# Substitutions in a nanobody against a DUF6881 domain-containing protein

The target was a DUF6881 domain-containing protein from Enterobacterales.

Target sequence: MKYIKVHWDHLFDDEPTELYSEIDDSRYEVRKVEVFSTGELIFSDQSTPKDISTLGELPIPSLNEINKDSQFKAIYIDADEFENVWIKAIKK

Starting nanobody, numbered sequentially along the chain: QVQLVESGGALVQPGGSLRLSCAASGFTDDDDYISWYRQAPGKEREWVAAIKLDSGQTSYEDSVKGRFTISRDDARNTVYLQMNSLKPEDTAVYYCARFDSQNIYLPDYWGQGTQVTVSS

A model of the two together, with the target as the first chain:
């Protein structure tokens, strides 16, 4: 498993500003946390119903490809950083 | 299948204005965003502005705020980029691109681009 954090620089009021993803060896998201400017956290995993899941349906591109877009700043993070935000999201 | 066609690129003087159009065909209920990007010679492609197709909300890169306006004509399935107070550094090929809402990191469809040149 790999873990990524993406900052998304935008002015929309209904899209996340931080995205945390756990991705498998094929780069499909298996867990995701979206962080909104309000501080709200939304989470999805493979058990989340498809009509409300925020998991992407396509493999996550390389970080080099994501970072070519000035809207995004993407980095790899360790599993502990992901689990910390995951625990916060599911406690609600 | 979605096709995107940009138009309106031209040679303009510094301080001038120009309106680009992005005509889209085959929009679906899954379409969320149309964005404008630009690429100057020898530089990486950069994001300029975006509009959400359902809400009309807009977002702009800092260097174009107050000068550029993205808008949509619902009746014509067209997205516009109005560019005012143009500077030589705005010279680039401008692309419109479409995103699927569940895969925000790369556009699914790109136009062919339209050249904007700002020069005296």
């Amino acid at each position: 498993m790999k873990y990524i954090k993406v900052h998304w620089d935008h002015l929309f009021d209904d899209e996340p500003t931080e995205l945390y993803s756990e991705i498998d060896d094929s780069r499909y998201e298996v867990r995701k946390v979206e962080v909104f400017s309000t501080g709200e956290l939304i989470f999805s995993d493979q058990s989340t119903p498809k009509d409300i899941s925020t998991l992407g349906e396509l493999p996550i591109p390389s970080l080099n490809e994501i970072n070519k877009d000035s809207q995004f700043k993407a980095i790899y993070i360790d599993a502990d950083e992901f689990e910390n935000v995951w625990i916060k999201a599911i406690k609600k | 299948q979605v096709q995107l066609v940009e138009s309106g690129g031209a040679l303009v003087q510094p301080g001038g204005s120009l309106r680009l159009s992005c005509a889209a065909s085959g929009f679906t209920d899954d379409d969320d965003y149309i964005s404008w990007y630009r690429q100057a010679p020898g530089k990486e492609r950069e994001w300029v502005a975006a509009i959400k197709l359902d809400s009309g909300q807009t977002s702009y890169e800092d260097s174009v705020k107050g000068r550029f306006t993205i808008s949509r004509d619902d009746a014509r399935n067209t997205v516009y980029l109005q560019m005012n107070s143009l500077k030589p550094e705005d010279t680039a090929v401008y692309y419109c691109a479409r995103f699927d809402s569940q895969n925000i990191y790369l556009p699914d469809y790109w136009g062919q681009g339209t050249q904007v040149t700002v020069s005296s």

All structures and binding effects described here were computed, and none were measured.

## Y105S

Y105S, in CDR3, was disfavored by the calculation. The binder's Tyr105 had rested against a hydrophobic patch formed by the target's Val6, Ile60, Pro61, Ile66 and Phe72, of which serine reached only Pro61. Binder Ser59 also lost its hydrogen bond to the backbone of target Leu11, and binder Leu106 its contact with target Pro61. A small polar side chain probably left too much of the patch uncovered.

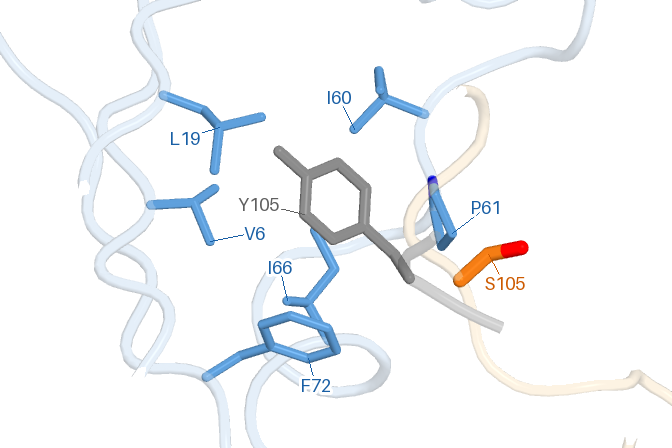
Y105S, with the old side chain in gray, the new one in orange and target residues, including Val6, Ile60, Pro61, Ile66 and Phe72, in blue. Throughout, dashed lines are the polar contacts of just the one model drawn; the discussion ignores those that don't recur across predictions.

## K52Y

With K52Y in CDR2, predicted affinity decreased sharply. The binder's Lys52 had lain against target Phe12 and formed salt bridges with target Asp14 and Glu15, a setting that suits lysine's hydrocarbon stem and charged tip. Losing the charge plausibly contributed, but the tyrosine could not be placed reliably, so its own contacts remained uncertain.

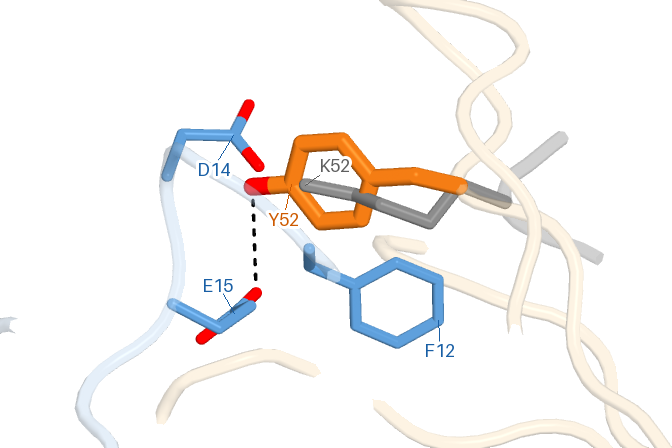
K52Y beside target Phe12, Asp14 and Glu15.

## Q57W

The CDR2 variant Q57W was predicted to bind more weakly than the parent. Binder Gln57 had touched target Phe12 and hydrogen-bonded to both the backbone and the side chain of target Asp13. Tryptophan lay against both residues but made neither bond, suggesting that extra surface could not replace the amide's polar interactions.

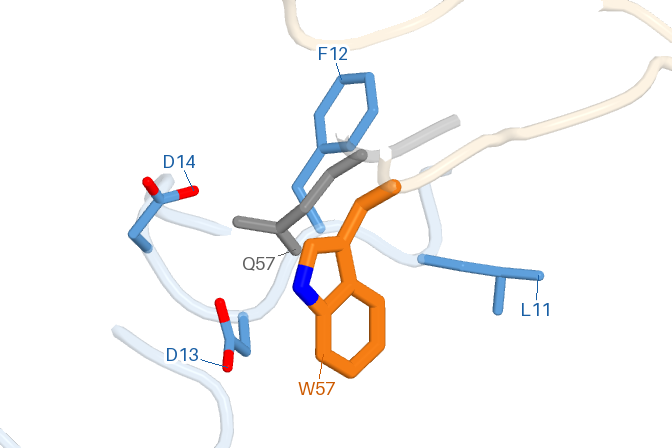
Q57W with target Leu11, Phe12, Asp13 and Asp14.

## Q57Y

Q57Y also lowered predicted affinity. Tyrosine contacted target Phe12 and Asp13 and, unlike tryptophan, kept a hydrogen bond to the Asp13 side chain. The backbone bond was still missing, a shared loss that may explain why neither ring matched glutamine.

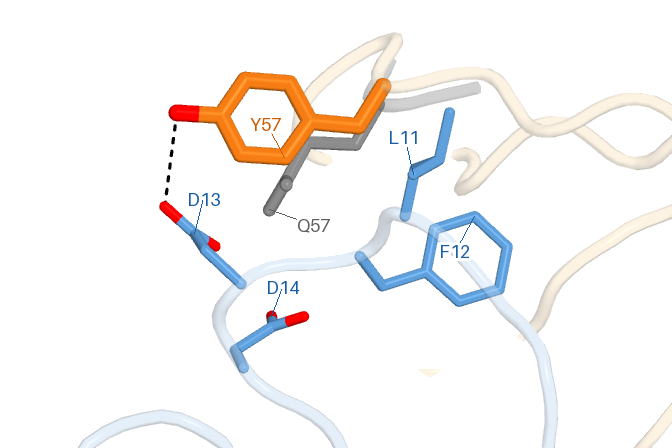
Q57Y alongside target Leu11, Phe12, Asp13 and Asp14.

## K52N

The calculation disfavored K52N. Asparagine preserved the contact with target Phe12 and hydrogen-bonded to target Asp14, but the salt bridges to Asp14 and Glu15 were gone. A neutral hydrogen bond appeared to be a poor substitute for a positive charge beside this acidic pair.

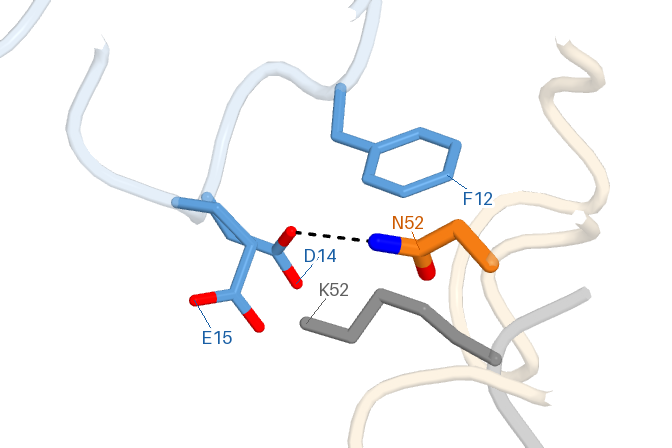
K52N near target Phe12, Asp14 and Glu15.

## S59N/I104V

Predicted affinity increased with S59N/I104V, which changed CDR2 and CDR3 together. Binder Ser59 had touched target His10, Leu11 and Phe12 and hydrogen-bonded to the Leu11 backbone. Asparagine bonded instead to the backbone of target Asp9, staying against His10 and Phe12. At binder position 104, the smaller valine retained target Trp8 and Phe72 but gave up Leu19. Binder Gln102 also gained a hydrogen bond to the backbone of target Leu55.

This variant alone could not apportion the gain between the substitutions. Both were carried forward in the new parent.

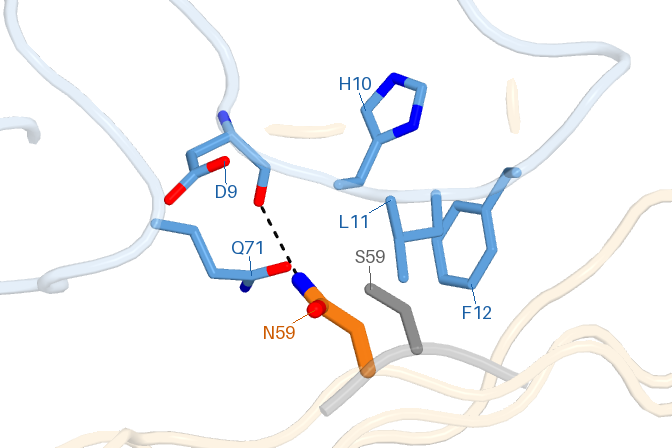
S59N with target Asp9, His10, Leu11, Phe12 and Gln71.

## F99Y

F99Y, in CDR3, left predicted affinity essentially unchanged. Binder Phe99 had no persistent contact with the target, and tyrosine only grazed target Asp69 and Gln71, while binder Gln102 lost its bond to the backbone of target Leu55. The added hydroxyl seemed to offer little, and the parent kept phenylalanine.

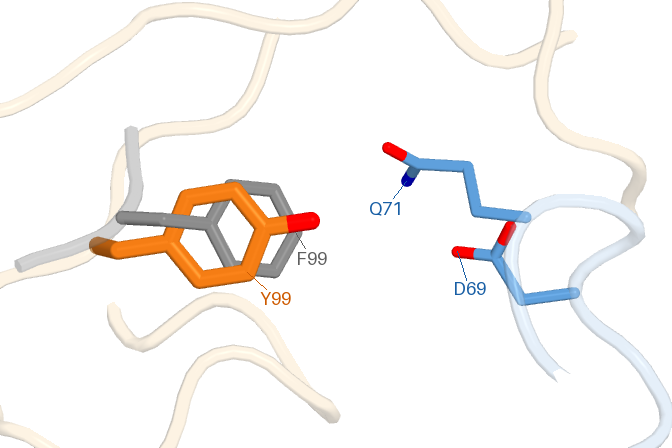
F99Y near target Asp69 and Gln71.

## N59F

N59F was strongly disfavored by the calculation. Phenylalanine lay along target Asp9, His10 and Leu11, but lacked the asparagine's hydrogen bond to the Asp9 backbone and its contact with target Phe12. A bulky ring with no polar group was probably ill suited to a site where the target offered its backbone for bonding.

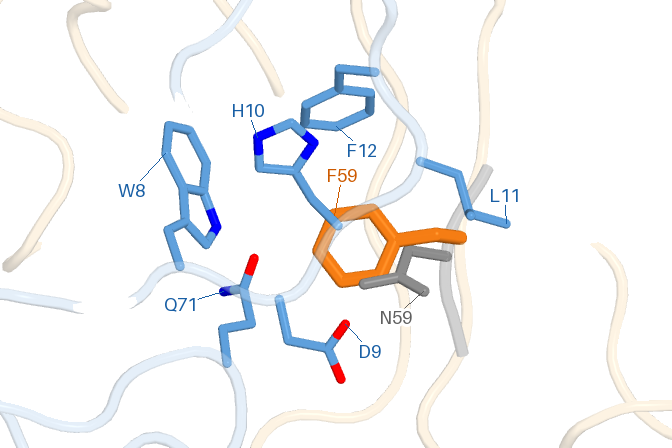
N59F among target Trp8, Asp9, His10, Leu11 and Phe12.

## Q102A

The CDR3 variant Q102A was predicted to bind about as tightly as the parent. Binder Gln102 had hydrogen-bonded to the backbones of target Ser53 and Leu55, whereas alanine merely brushed target Gly56 and Glu57. Those bonds apparently added little, as can happen when water is an equally good partner. Glutamine was retained.

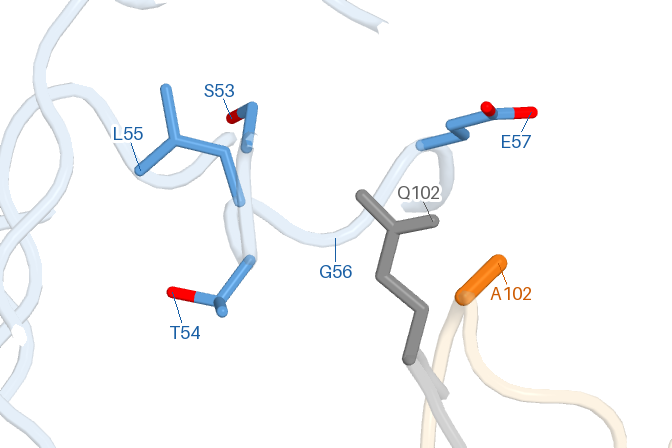
Q102A beside the target stretch from Ser53 to Glu57.

## Y105S in the S59N/I104V parent

Repeated in the current parent, Y105S again decreased predicted affinity. Of the hydrophobic patch that tyrosine had covered, serine this time touched only target Phe72. A new hydrogen bond from the backbone of binder Gln102 to target Lys32 did not compensate, strengthening the inference that the patch needed a large side chain.

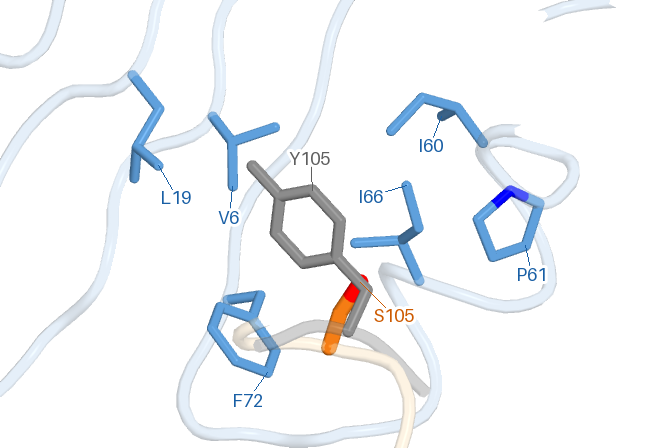
Y105S facing target Val6, Leu19, Ile60, Pro61, Ile66 and Phe72.

## L106V

The calculation favored L106V, in CDR3. Leucine had contacted only target Pro61, while valine reached both Pro61 and Leu58. Although shorter, valine branches closer to the backbone, which may have put its methyl groups in a better position against this nonpolar surface. The variant became the parent.

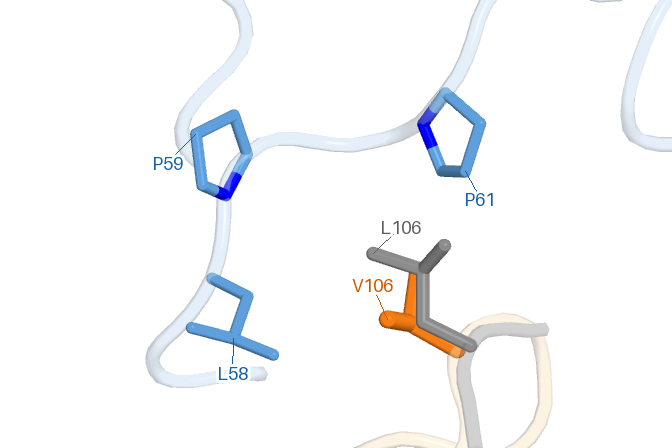
L106V with target Leu58, Pro59 and Pro61.

## N59D

N59D weakened predicted binding. Aspartate touched target His10, Leu11 and Phe12, but bonded to the backbone of Leu11 instead of Asp9. It resembles asparagine in shape, yet its charged side chain cannot donate a hydrogen bond, which could explain the switch. A negative charge near this acidic target loop may also have been unwelcome.

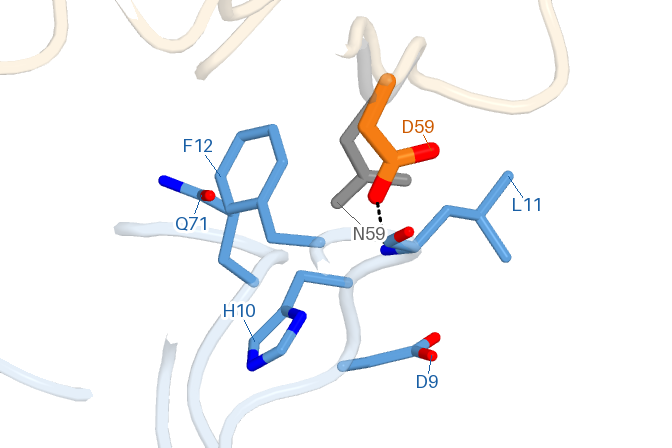
N59D beside target Asp9, His10, Leu11 and Phe12.

## Y33R

With Y33R in CDR1, the nanobody was predicted to bind more tightly. Tyrosine had contacted target Trp8 alone, whereas arginine lay against both Trp8 and Phe12. Its flat, positively charged end suits aromatic faces, which may account for the gain. Elsewhere, binder Tyr37 stopped packing against target Asp69, and binder Asp100 came near the similarly charged target Glu57. Y33R joined S59N/I104V/L106V in the parent.

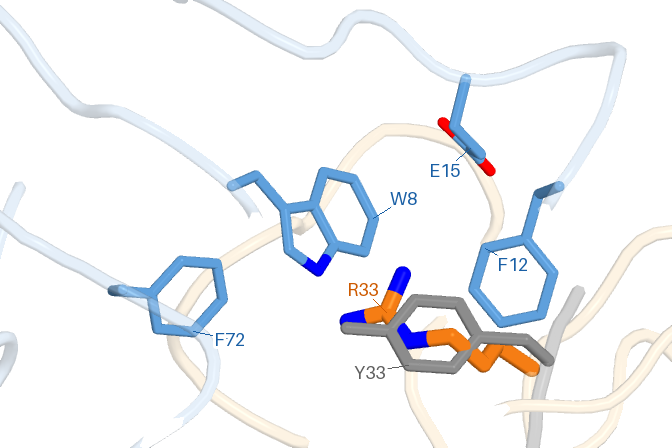
Y33R among target Trp8, Phe12, Glu15 and Phe72.

## A50Y/D54N

Predicted affinity fell steeply with the CDR2 pair A50Y/D54N. Binder Ala50 had only skimmed target Phe12, and tyrosine instead met target Trp8. Binder Asp54 had sat near the negative target Asp14, and asparagine removed that pairing without making a lasting contact.

Around them, binder Arg33 lost target Phe12, binder Gln57 lost its hydrogen bonds to target Asp13, and binder Asp32 approached the acidic target Glu15. The tyrosine may have crowded its neighbors, although neither substitution was tested alone.

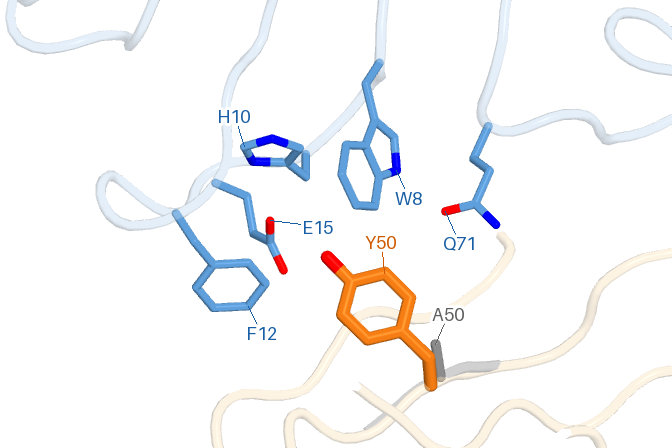
A50Y with target Trp8, His10, Phe12, Glu15 and Gln71.

## N59S

N59S, restoring the starting residue, was disfavored by the calculation. Serine still touched target His10 and Phe12, but its hydrogen bond moved from the Asp9 backbone back to that of Leu11. Binder Arg33 and Gln57 lost packing against target Phe12 and Asp13, respectively, and binder Asp32 neared target Glu15. By isolating position 59, this reversal showed that asparagine had a predicted benefit of its own in this parent.

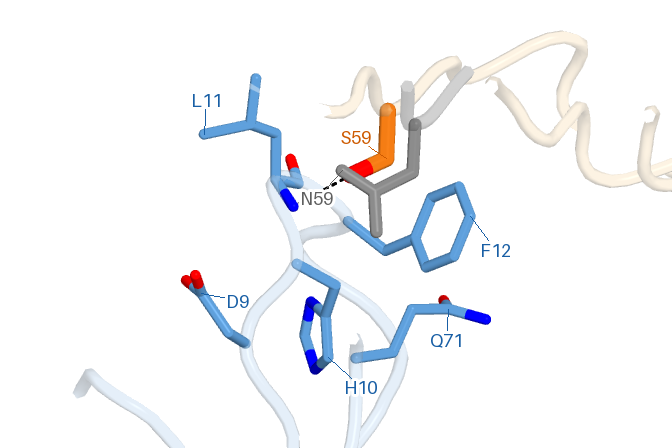
N59S alongside target Asp9, His10, Leu11 and Phe12.

## Q57N

Q57N decreased predicted affinity. Asparagine kept the contact with target Phe12 and the bond to the side chain of target Asp13, but no longer packed against Asp13 or bonded to its backbone. Binder Asp100 moved away from target Glu57 without rescuing the variant. With the amide preserved, glutamine's extra reach seemed to be what mattered.

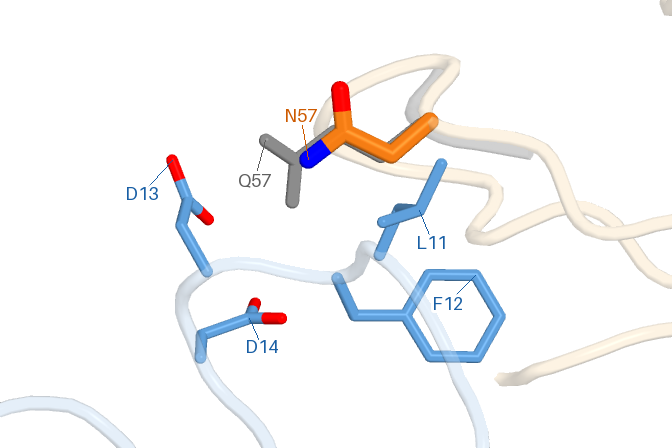
Q57N near target Leu11, Phe12, Asp13 and Asp14.

## N103Y/V106I

The CDR3 variant N103Y/V106I was predicted to bind more weakly. Binder Tyr103 touched target Leu58, just as asparagine had, while binder Ile106 kept target Pro61 but exchanged Leu58 for Glu65. The salt bridge between the binder's framework Glu44 and target Lys68 disappeared, as did the contact of binder Arg33 with target Phe12. Binder Asp100 left target Glu57, but binder Asp32 approached target Glu15. These scattered changes could not be assigned to either substitution.

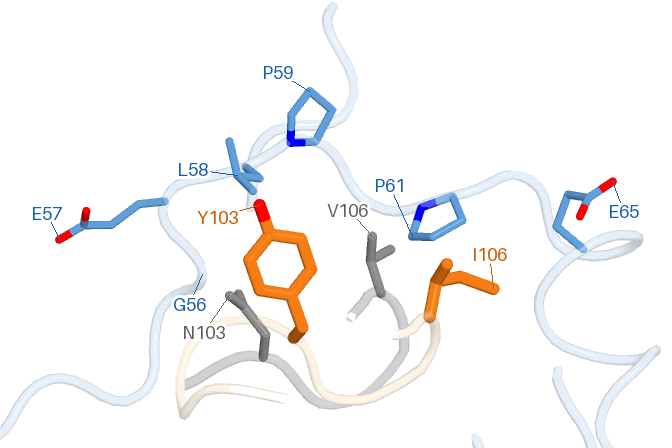
N103Y/V106I with target Glu57, Leu58, Pro61 and Glu65.

## R33P/V104I

The calculation strongly disfavored R33P/V104I. Proline made no stable contact where arginine had met target Trp8 and Phe12. Isoleucine kept target Trp8 but traded Phe72 for Leu19. Binder Asn103 and Val106 both lost target Leu58, and binder Asp100 drew away from target Glu57. Uncovering the aromatic residues and constraining CDR1 with proline were plausible costs, though the paired substitutions left the cause unresolved.

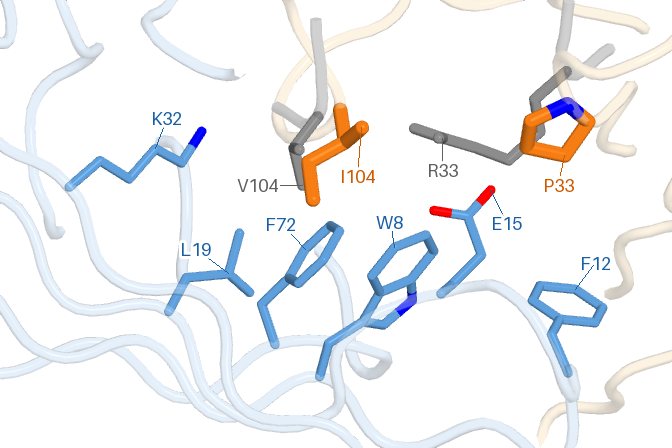
R33P/V104I among target Trp8, Phe12, Leu19 and Phe72.

## K52F

Predicted affinity decreased with K52F. Phenylalanine contacted target Trp8, Phe12 and Glu15 but could not form lysine's salt bridges. Binder Gln57 lost its bond to the backbone of target Asp13 and gained one to Asp14, binder Arg33 lost target Phe12, and binder Asp54 moved away from target Asp14. Loss of charge was the likely cost common to every replacement of Lys52, although the contacts did not explain why tyrosine fared worst.

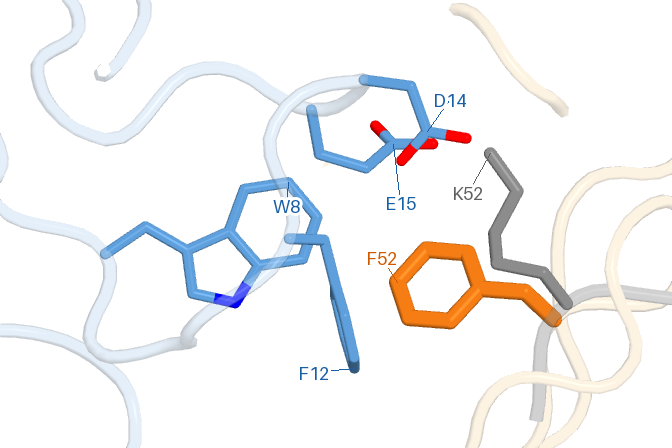
K52F beside target Trp8, Phe12, Asp14 and Glu15.

## Y33R/S59N/I104V/L106V

The best design carried Y33R/S59N/I104V/L106V. It was predicted to bind far more tightly than the starting nanobody, and its interface was modelled with confidence.

Final sequence: QVQLVESGGALVQPGGSLRLSCAASGFTDDDDRISWYRQAPGKEREWVAAIKLDSGQTNYEDSVKGRFTISRDDARNTVYLQMNSLKPEDTAVYYCARFDSQNVYVPDYWGQGTQVTVSS

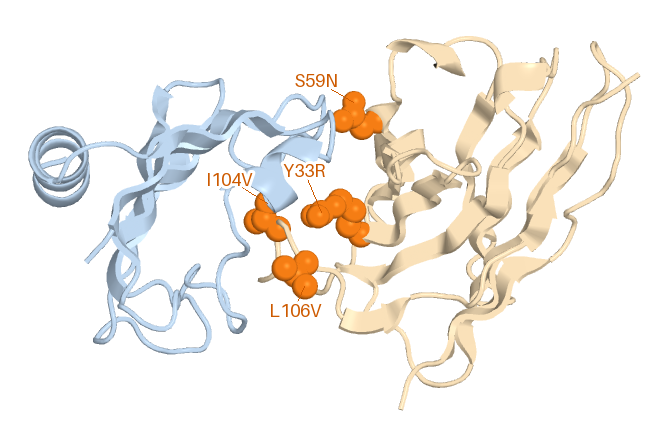
The final complex, with the target in pale blue, the binder in pale orange and the side chains changed by Y33R/S59N/I104V/L106V as orange spheres.

## What the predictions favored against this target

Along the target loop from Asp9 to Glu15, the predictions favored precisely placed polar side chains in the binder's CDR2. Lys52 supplied a positive charge for target Asp14 and Glu15, Gln57 a long amide for target Asp13, and Asn59 a shorter amide for the backbone of target Asp9. In CDR1, arginine was preferred to tyrosine at position 33, where it spanned target Trp8 and Phe12.

On the hydrophobic surface, they favored a large aromatic residue at binder position 105, covering target Val6, Ile60, Pro61, Ile66 and Phe72. Compact valines flanked it, with Val106 against target Leu58 and Pro61 and Val104 against target Trp8 and Phe72, although the effect of Val104 was never isolated. The framework residues Tyr37, Glu44 and Trp47 together contacted target Lys68, Asp69 and Gln71 but were not varied, and the substitutions tried at binder positions 99 and 102 made little difference.

The predictions argued against aromatic rings at binder positions 52, 57 and 59, neutralizing Lys52, shortening Gln57, replacing Asn59 with serine or aspartate, and cutting Tyr105 down to serine. They also disfavored A50Y/D54N, N103Y/V106I and R33P/V104I as pairs, each of which disturbed contacts beyond the substituted positions.